# Side-chain swaps in an antibody Fv against a cyanobacterial surface-adhesin E-like protein

The target is a surface-adhesin protein E-like domain-containing protein from Cyanobacteriota, or possibly one domain of it: MNLIKYSAALLSSAVLLTANGAIAQSAQWTRITENSVKDRFFVDASSVQRNGSIVWYWEYREFPEANNALLDVKVDQPVHGAVMRWSADCSNGSQRLRKVNAYTTNRKLIQKFDYGNDGMLIQPKAGSSTRKVMEYVCQLPQKR

The starting Fv has a heavy chain (HC) and a light chain (LC): VH: QVQLLESGAVLARPGTSVKISCKASGFTFTDLNIHWVKQRPGQGLEWIGGNNEAEGYMMYDPKFQGRVTITADTSTSTVFMELSSLRSEDTAVYYCARYEDFTLDYWGQGTLVTVSS VL: DIQMTQSPSSLSASVGDRVTITCKASQDVYKYLSWYQQKPEKAPKSLIYYADSLADGVPSRFSGSGSGTDYTLTISSLQPEDFATYYCLQARYFPLTFGGGTKVEIK

A model of the two together, with the target as the first chain:
Amino acid sequence: MNLIKYSAALLSSAVLLTANGAIAQSAQWTRITENSVKDRFFVDASSVQRNGSIVWYWEYREFPEANNALLDVKVDQPVHGAVMRWSADCSNGSQRLRKVNAYTTNRKLIQKFDYGNDGMLIQPKAGSSTRKVMEYVCQLPQKR
Amino acid sequence: QVQLLESGAVLARPGTSVKISCKASGFTFTDLNIHWVKQRPGQGLEWIGGNNEAEGYMMYDPKFQGRVTITADTSTSTVFMELSSLRSEDTAVYYCARYEDFTLDYWGQGTLVTVSS
Amino acid sequence: DIQMTQSPSSLSASVGDRVTITCKASQDVYKYLSWYQQKPEKAPKSLIYYADSLADGVPSRFSGSGSGTDYTLTISSLQPEDFATYYCLQARYFPLTFGGGTKVEIK
Repeated sequence: MNLIKYSAALLSSAVLLTANGAIAQSAQWTRITENSVKDRFFVDASSVQRNGSIVWYWEYREFPEANNALLDVKVDQPVHGAVMRWSADCSNGSQRLRKVNAYTTNRKLIQKFDYGNDGMLIQPKAGSSTRKVMEYVCQLPQKR
Repeated sequence: QVQLLESGAVLARPGTSVKISCKASGFTFTDLNIHWVKQRPGQGLEWIGGNNEAEGYMMYDPKFQGRVTITADTSTSTVFMELSSLRSEDTAVYYCARYEDFTLDYWGQGTLVTVSS
Repeated sequence: DIQMTQSPSSLSASVGDRVTITCKASQDVYKYLSWYQQKPEKAPKSLIYYADSLADGVPSRFSGSGSGTDYTLTISSLQPEDFATYYCLQARYFPLTFGGGTKVEIK
């Protein structure tokens, strides 16, 4: 049974940081998918903010092998986790990277990056893990 | 050795589409990150967009969003750029280049596209 | 978009001269800056990546420096084959943006 111990977000409530800037331990992470190199993709569904077709959300990615080339992030320590802020346009399937927080295997912060409105604007391919995450957040019920 | 070979020159009419190929050799498909650069006659270089096959996405300069489509065929290690609704200002050489370590380190020979009025 | 202001737009120089070309970014690009050489009718060629790292096969007379918003390409002793147009590129922010180019001509 592999459902119980791999969601780091289920146990974390002690950090004083806000949910929209939270490290992996302070958010409620729902596992969405896994890619072919066993990277895991999580979303904090409770933090999703919707304005029309635009959805803002936090994603956590966990890397069993170091991934220092992730989305044009360059740091001098092995990156084993990333918390990312995205804004997705659910009407056209594009999304913009807003922030990246890079972490070690022990979830220690390496560095924060803030791209604002100049972050990478990507079109995730059908069937990719990035696309599955975007589709998940776009299909969430709207809050009143 | 990394090599990028582009398809041949194209003469097109306004309002039509063109599709350019860029065949890569010397690296694996999962690292096939090919970006496209436009150069009008006598002008500088302008970035169009690219694909990241390892992470599974495409990206485009907003100025070209909606008119450019970048696709890849992993079985042939070939990336394509399609530019639609051609205009006279689309007359240019189009380069493909490998994106590695935040740089365009290997370039194709360029494809001249001429849009005749 | 990040504006890359490249200076000068052209220069004339003699073989053996020291040549300096600058690029100024509209905001900090954190050394995600590369330099390219382009000869007439040819594809660009990578010279410098990450502001100051020499690409494979590029002669040591080429060097890059800078940080923040201000970056420089230097040719320590200009050779006949160095007469070309040079471009910078920032890759910190999207879209990627080139400088306007610097044409180096024989005096």

Numbering is sequential along each chain, and residues without an HC or LC label belong to the target. All structures are computed, and every effect on binding is judged from a structure prediction model's assessment of the interface, not measured.

The site has three main parts. CDR-H2 runs along M120 to K125, pairing with the target backbone and forming salt bridges to K125 and R61. CDR-L3 covers Y115 and D118 to M120. CDR-H3, LC Y32 and LC Y50 meet the loop from D72 to K74. Each trial is made on, and compared with, the best design so far, called the template.

## CDR-H3, CDR-L3 and the patch around M120

Trial 1 makes the swap HC T103N, at a CDR-H3 position with no stable target contact. Predicted affinity is essentially unchanged, and the starting design remains the template. The asparagine finds no partner either, which probably explains the indifference, although HC Y99 stops packing against D72.

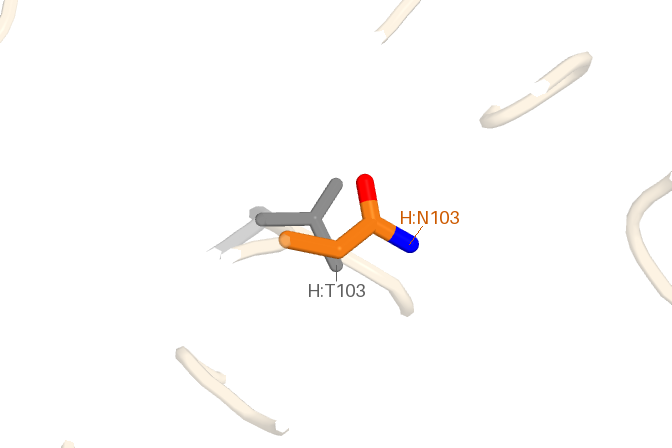
HC T103N is shown with the old side chain gray and the new one orange; target residues, blue in close-ups, are too distant to appear here. These views use one predicted model apiece and draw its polar contacts as dashes; some don't hold up in repeat predictions, and the text doesn't count them.

Trial 2 combines HC Y57M and LC F94L. The tyrosine rests on L71, M120 and I122, while the phenylalanine covers G119 and M120 and shares a backbone hydrogen bond with D118. The modelled interaction gets much weaker, and the pair is dropped. No reliable bound arrangement emerges. Both swaps replace a ring beside M120 with an aliphatic group, so lost aromatic packing is a plausible cause.

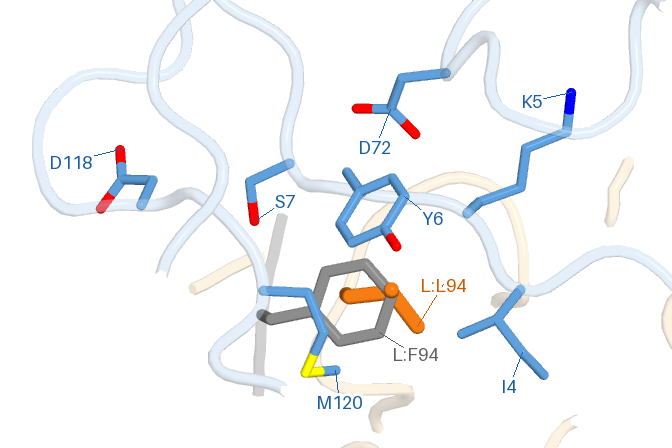
LC F94L is shown with target residues including D72, D118 and M120.

Trial 3 changes CDR-L3 with LC A91M, where alanine only grazes D72, and LC F94P, at the residue bonded to D118. The combination is computed to be highly unfavorable and is discarded. The Fv cannot be placed with confidence. Proline lacks an amide hydrogen and restricts the backbone, and methionine needs more room, so either could distort the loop.

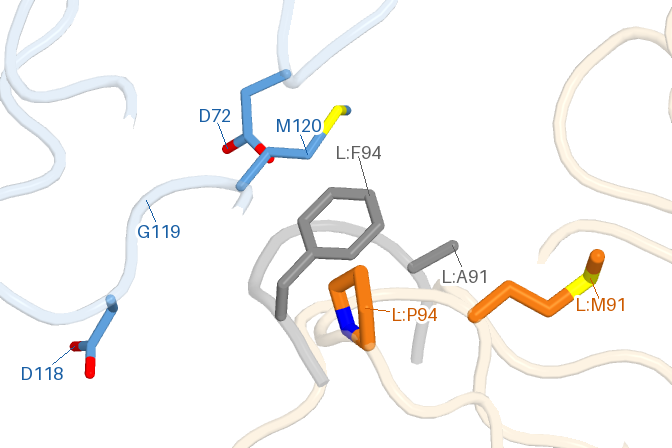
LC F94P and LC A91M are shown with D72, D118, G119 and M120.

Trial 4 introduces HC F102L in CDR-H3, where the ring lies against D72, V73 and K74. Predicted affinity increases greatly, and this variant becomes the template. Leucine still touches D72 and K74 but leaves V73. LC Y32 gains a hydrogen bond to the D72 backbone, and HC E55 gains a backbone hydrogen bond with T130, while HC Y57 releases L71 and LC F94 releases G119. The smaller hydrophobic group may let the Fv settle better against this loop.

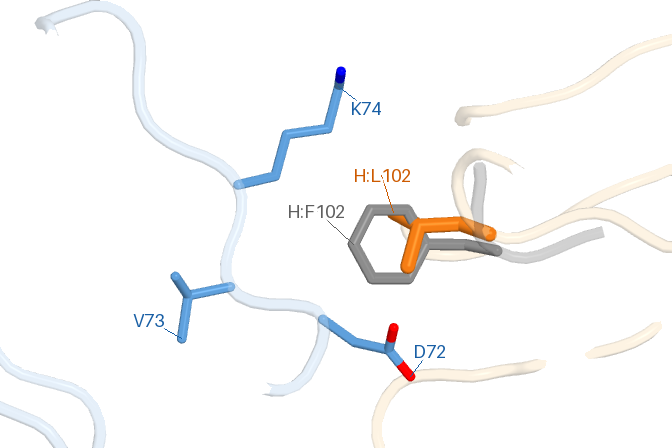
HC F102L is shown with D72, V73 and K74.

## CDR-H2 and the surrounding loops

Trial 5 pairs HC G56R with HC Y99R. The glycine backbone hydrogen-bonds to K125 and S128, and the tyrosine both touches and hydrogen-bonds to D72. The pair is predicted to weaken binding sharply and is not kept. HC R99 forms a salt bridge with D72, but HC R56 puts positive charge beside K125, and both hydrogen bonds gained in trial 4 disappear. Repulsion may outweigh the new bridge, though neither swap is tested alone.

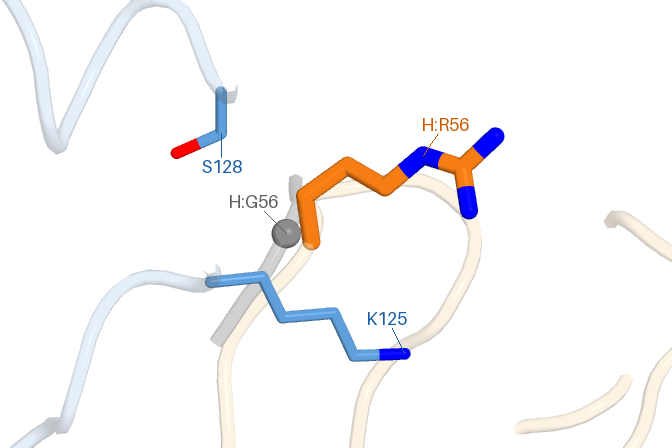
HC G56R is shown with K125 and S128.

In trial 6, HC Y57S replaces the ring on M120 and I122, and LC Y32V replaces one that lies against K74 and bonds to the D72 and K74 backbones. Predicted affinity decreases steeply, so the template stands. The binding geometry is uncertain, but serine offers little nonpolar surface and valine has no hydroxyl, which could loosen both parts of the site.

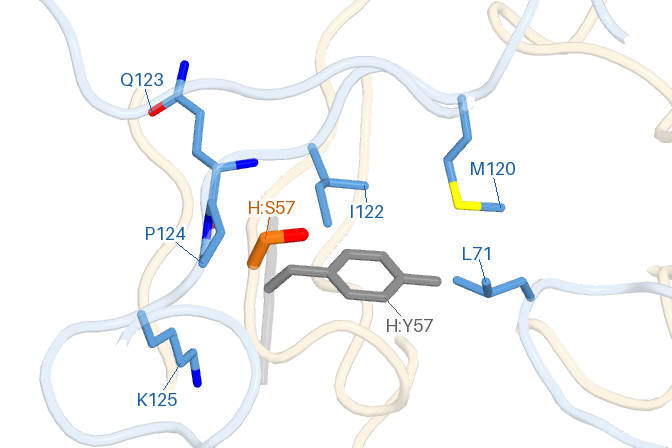
HC Y57S is overlaid on the earlier pose, with target residues including L71, M120 and I122.

Trial 7 makes HC A54F in CDR-H2 and LC S53N in CDR-L2, where neither original residue has a lasting target contact. The modelled interaction gets stronger, and both swaps enter the template. HC F54 now packs against V37, and the salt bridge from HC E55 to R61, seen in the starting design, reappears. LC N53 remains without a partner. The added hydrophobic contact is a plausible explanation, but the two contributions are not separated.

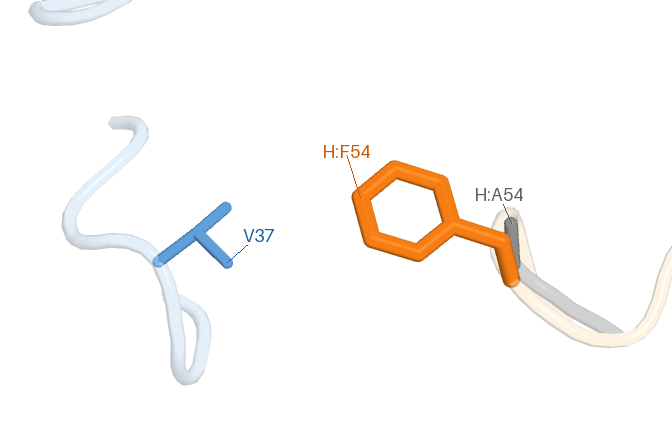
HC A54F is shown with V37.

Trial 8 applies LC Y93W and LC F94N. The tyrosine touches Y115 and D118; the phenylalanine bonds to the D118 backbone and, in this template, covers M120 and L121. These swaps are computed to be strongly unfavorable and are set aside. Neither new residue holds a contact, the Fv shifts, and CDR-H2 loses its links to V37, S128 and T130. This suggests that CDR-L3 helps position the whole binder.

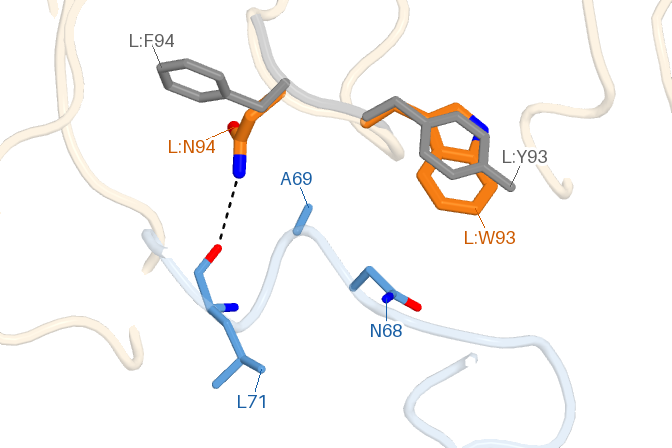
LC F94N and LC Y93W are shown with N68, A69 and L71, with the old binder overlaid on the new pose.

Trial 9 joins HC Y57A to HC M59Y, changing two CDR-H2 residues that sit on M120 and I122. The modelled interaction becomes far weaker, and the template is retained. No dependable complex is obtained. A ring at HC 59 apparently cannot stand in for the one at HC 57, or it may itself crowd the patch.

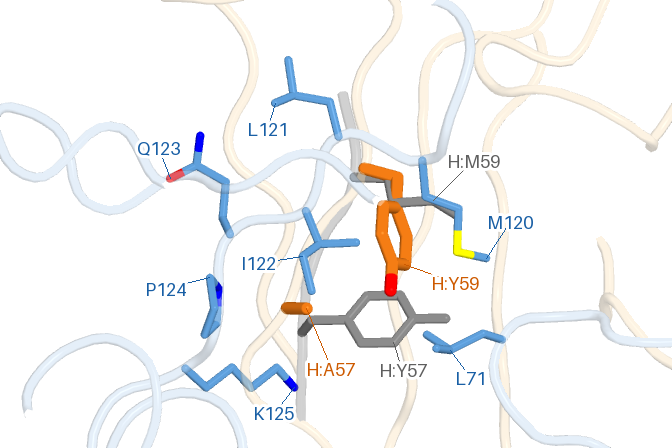
HC M59Y and HC Y57A are overlaid on the earlier pose, with L71 and M120 through K125.

Trial 10 tests HC E53R, at the glutamate that forms a salt bridge with K125, and LC R92I, at the arginine lying against Y115. A large decrease in predicted affinity rules the pair out. The new contacts cannot be trusted, but reversing the charge next to K125 would be expected to turn attraction into repulsion. The shorter isoleucine might also miss Y115.

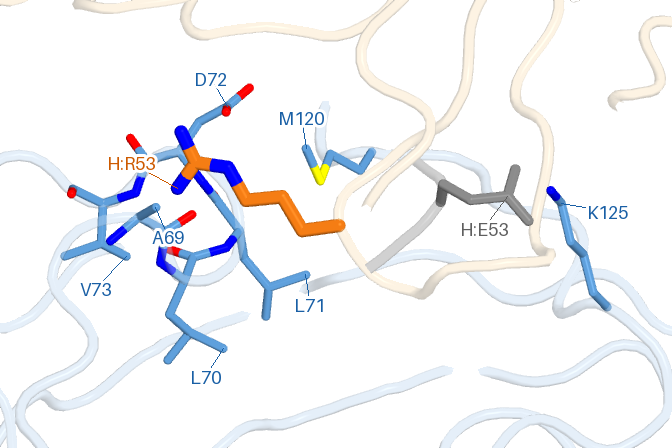
HC E53R is overlaid on the earlier pose, with target residues including L71, M120 and K125.

Trial 11 combines HC M59P and HC D101I. The methionine contacts M120 and I122, and the CDR-H3 aspartate forms a salt bridge with K74 in this template. Together they are predicted to weaken binding greatly, and neither is carried forward. The model finds no convincing placement. Isoleucine cannot pair with the lysine's charge, and proline may disturb the adjacent backbone pairing with Q123.

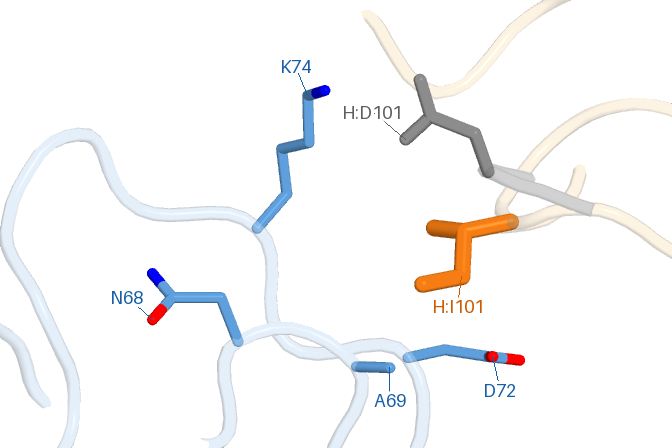
HC D101I is overlaid on the earlier pose, with N68, A69, D72 and K74.

Trial 12 exchanges aromatic residues: HC Y57F over M120 and I122, and LC Y93W over Y115 and D118. Predicted affinity decreases markedly, leaving the template in place. Without a well-defined complex, contacts do not explain the result. LC Y93W also occurs in trial 8, so the larger ring may fit poorly, but a role for the HC Y57 hydroxyl cannot be excluded.

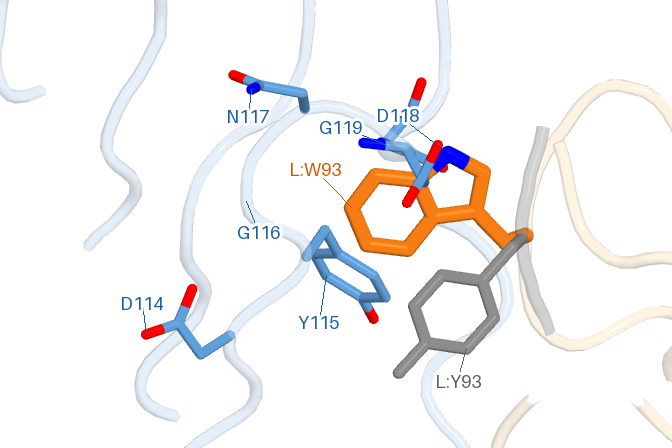
LC Y93W is overlaid on the earlier pose, with D114 through G119.

## The contacts at Q123, D72 and V37

Trial 13 makes HC M58V alone. The methionine pairs with Q123 backbone to backbone and leans on K125. The swap is computed to be about neutral and is not adopted. Valine preserves the hydrogen bond and touches Q123 instead of K125, suggesting that the main chain matters more here than the side chain.

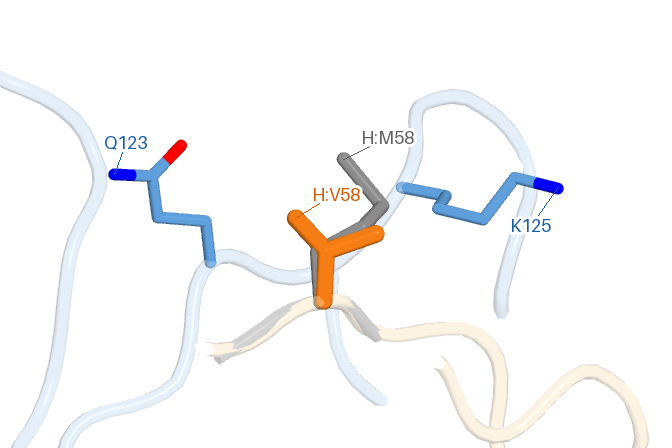
HC M58V is shown with Q123 and K125.

Trial 14 repeats HC M58V, beside Q123 and K125, and adds HC Y99W, where tyrosine packs against and hydrogen-bonds to D72. Predicted affinity increases, and the double variant becomes the template. HC V58 keeps the backbone bond, and HC W99 keeps both kinds of contact with D72. Because the valine alone is neutral, the gain likely comes from tryptophan, at least alongside that valine. The contacts show no clear cause, though the broader ring may fit more closely.

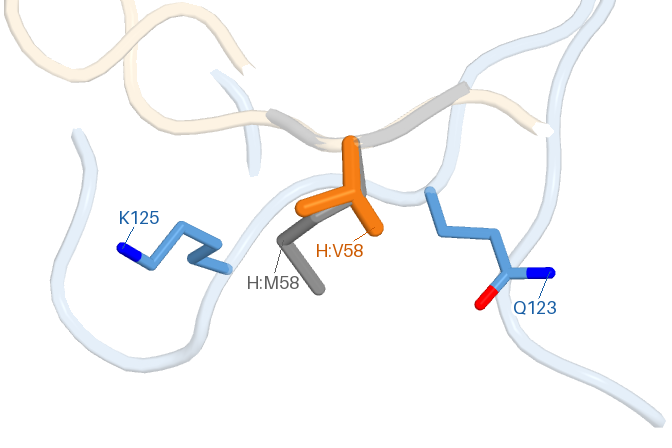
HC M58V, one of the two swaps, is shown with Q123 and K125.

Trial 15 makes HC F54L, at the ring on V37, and LC Y93L, at the ring on Y115 and D118. The modelled interaction gets much weaker, and the template stays. HC L54 still reaches V37, but LC L93 loses Y115. Also gone are the LC F94 bond to D118, the HC D101 bridge to K74 and HC Y57 packing against M120, while HC E55 approaches the similarly charged D39. Reduced aromatic packing may unsettle the wider interface, though the share of each swap is unknown.

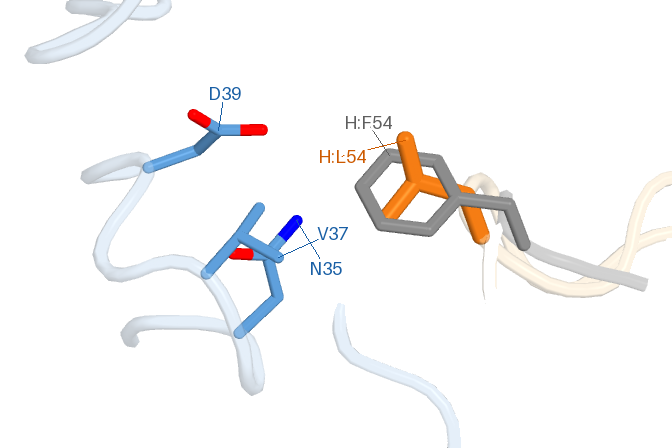
HC F54L is shown with N35, V37 and D39.

## The whole interface

The best design comes from trial 14 and carries HC A54F, HC M58V, HC Y99W, HC F102L and LC S53N. Its interface is modelled with confidence, and its predicted binding is far stronger than that of the starting Fv.

Its sequence is: VH: QVQLLESGAVLARPGTSVKISCKASGFTFTDLNIHWVKQRPGQGLEWIGGNNEFEGYVMYDPKFQGRVTITADTSTSTVFMELSSLRSEDTAVYYCARWEDLTLDYWGQGTLVTVSS VL: DIQMTQSPSSLSASVGDRVTITCKASQDVYKYLSWYQQKPEKAPKSLIYYADNLADGVPSRFSGSGSGTDYTLTISSLQPEDFATYYCLQARYFPLTFGGGTKVEIK

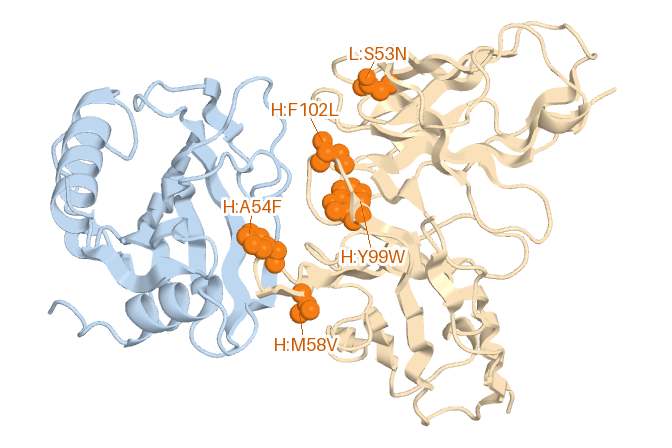
The final complex is shown with the target pale blue, the binder pale orange and the side chains that differ from the start as orange spheres.

At the D72 to K74 loop, the predictions favor leucine over phenylalanine at HC 102, the clearest single effect, and a hydrogen-bonding ring, preferably tryptophan, at HC 99. Acidic HC D101 and the rings of LC Y32 and LC Y50 engage K74. In CDR-H2, they favor glutamates at HC 53 and HC 55 facing K125 and R61, phenylalanine at HC 54 against V37, and intact backbone pairing through HC G56 and HC 58, which accepts methionine or valine. HC Y57, HC M59 and LC F94 supply nonpolar surface around M120, while LC R92 and LC Y93 cover Y115.

The predictions disfavor positive charge near K125, proline in or beside the backbone-paired segments, and replacement of HC Y57, LC Y93 or LC F94. All these cautions come from paired swaps, so the cost of each individual change remains an inference.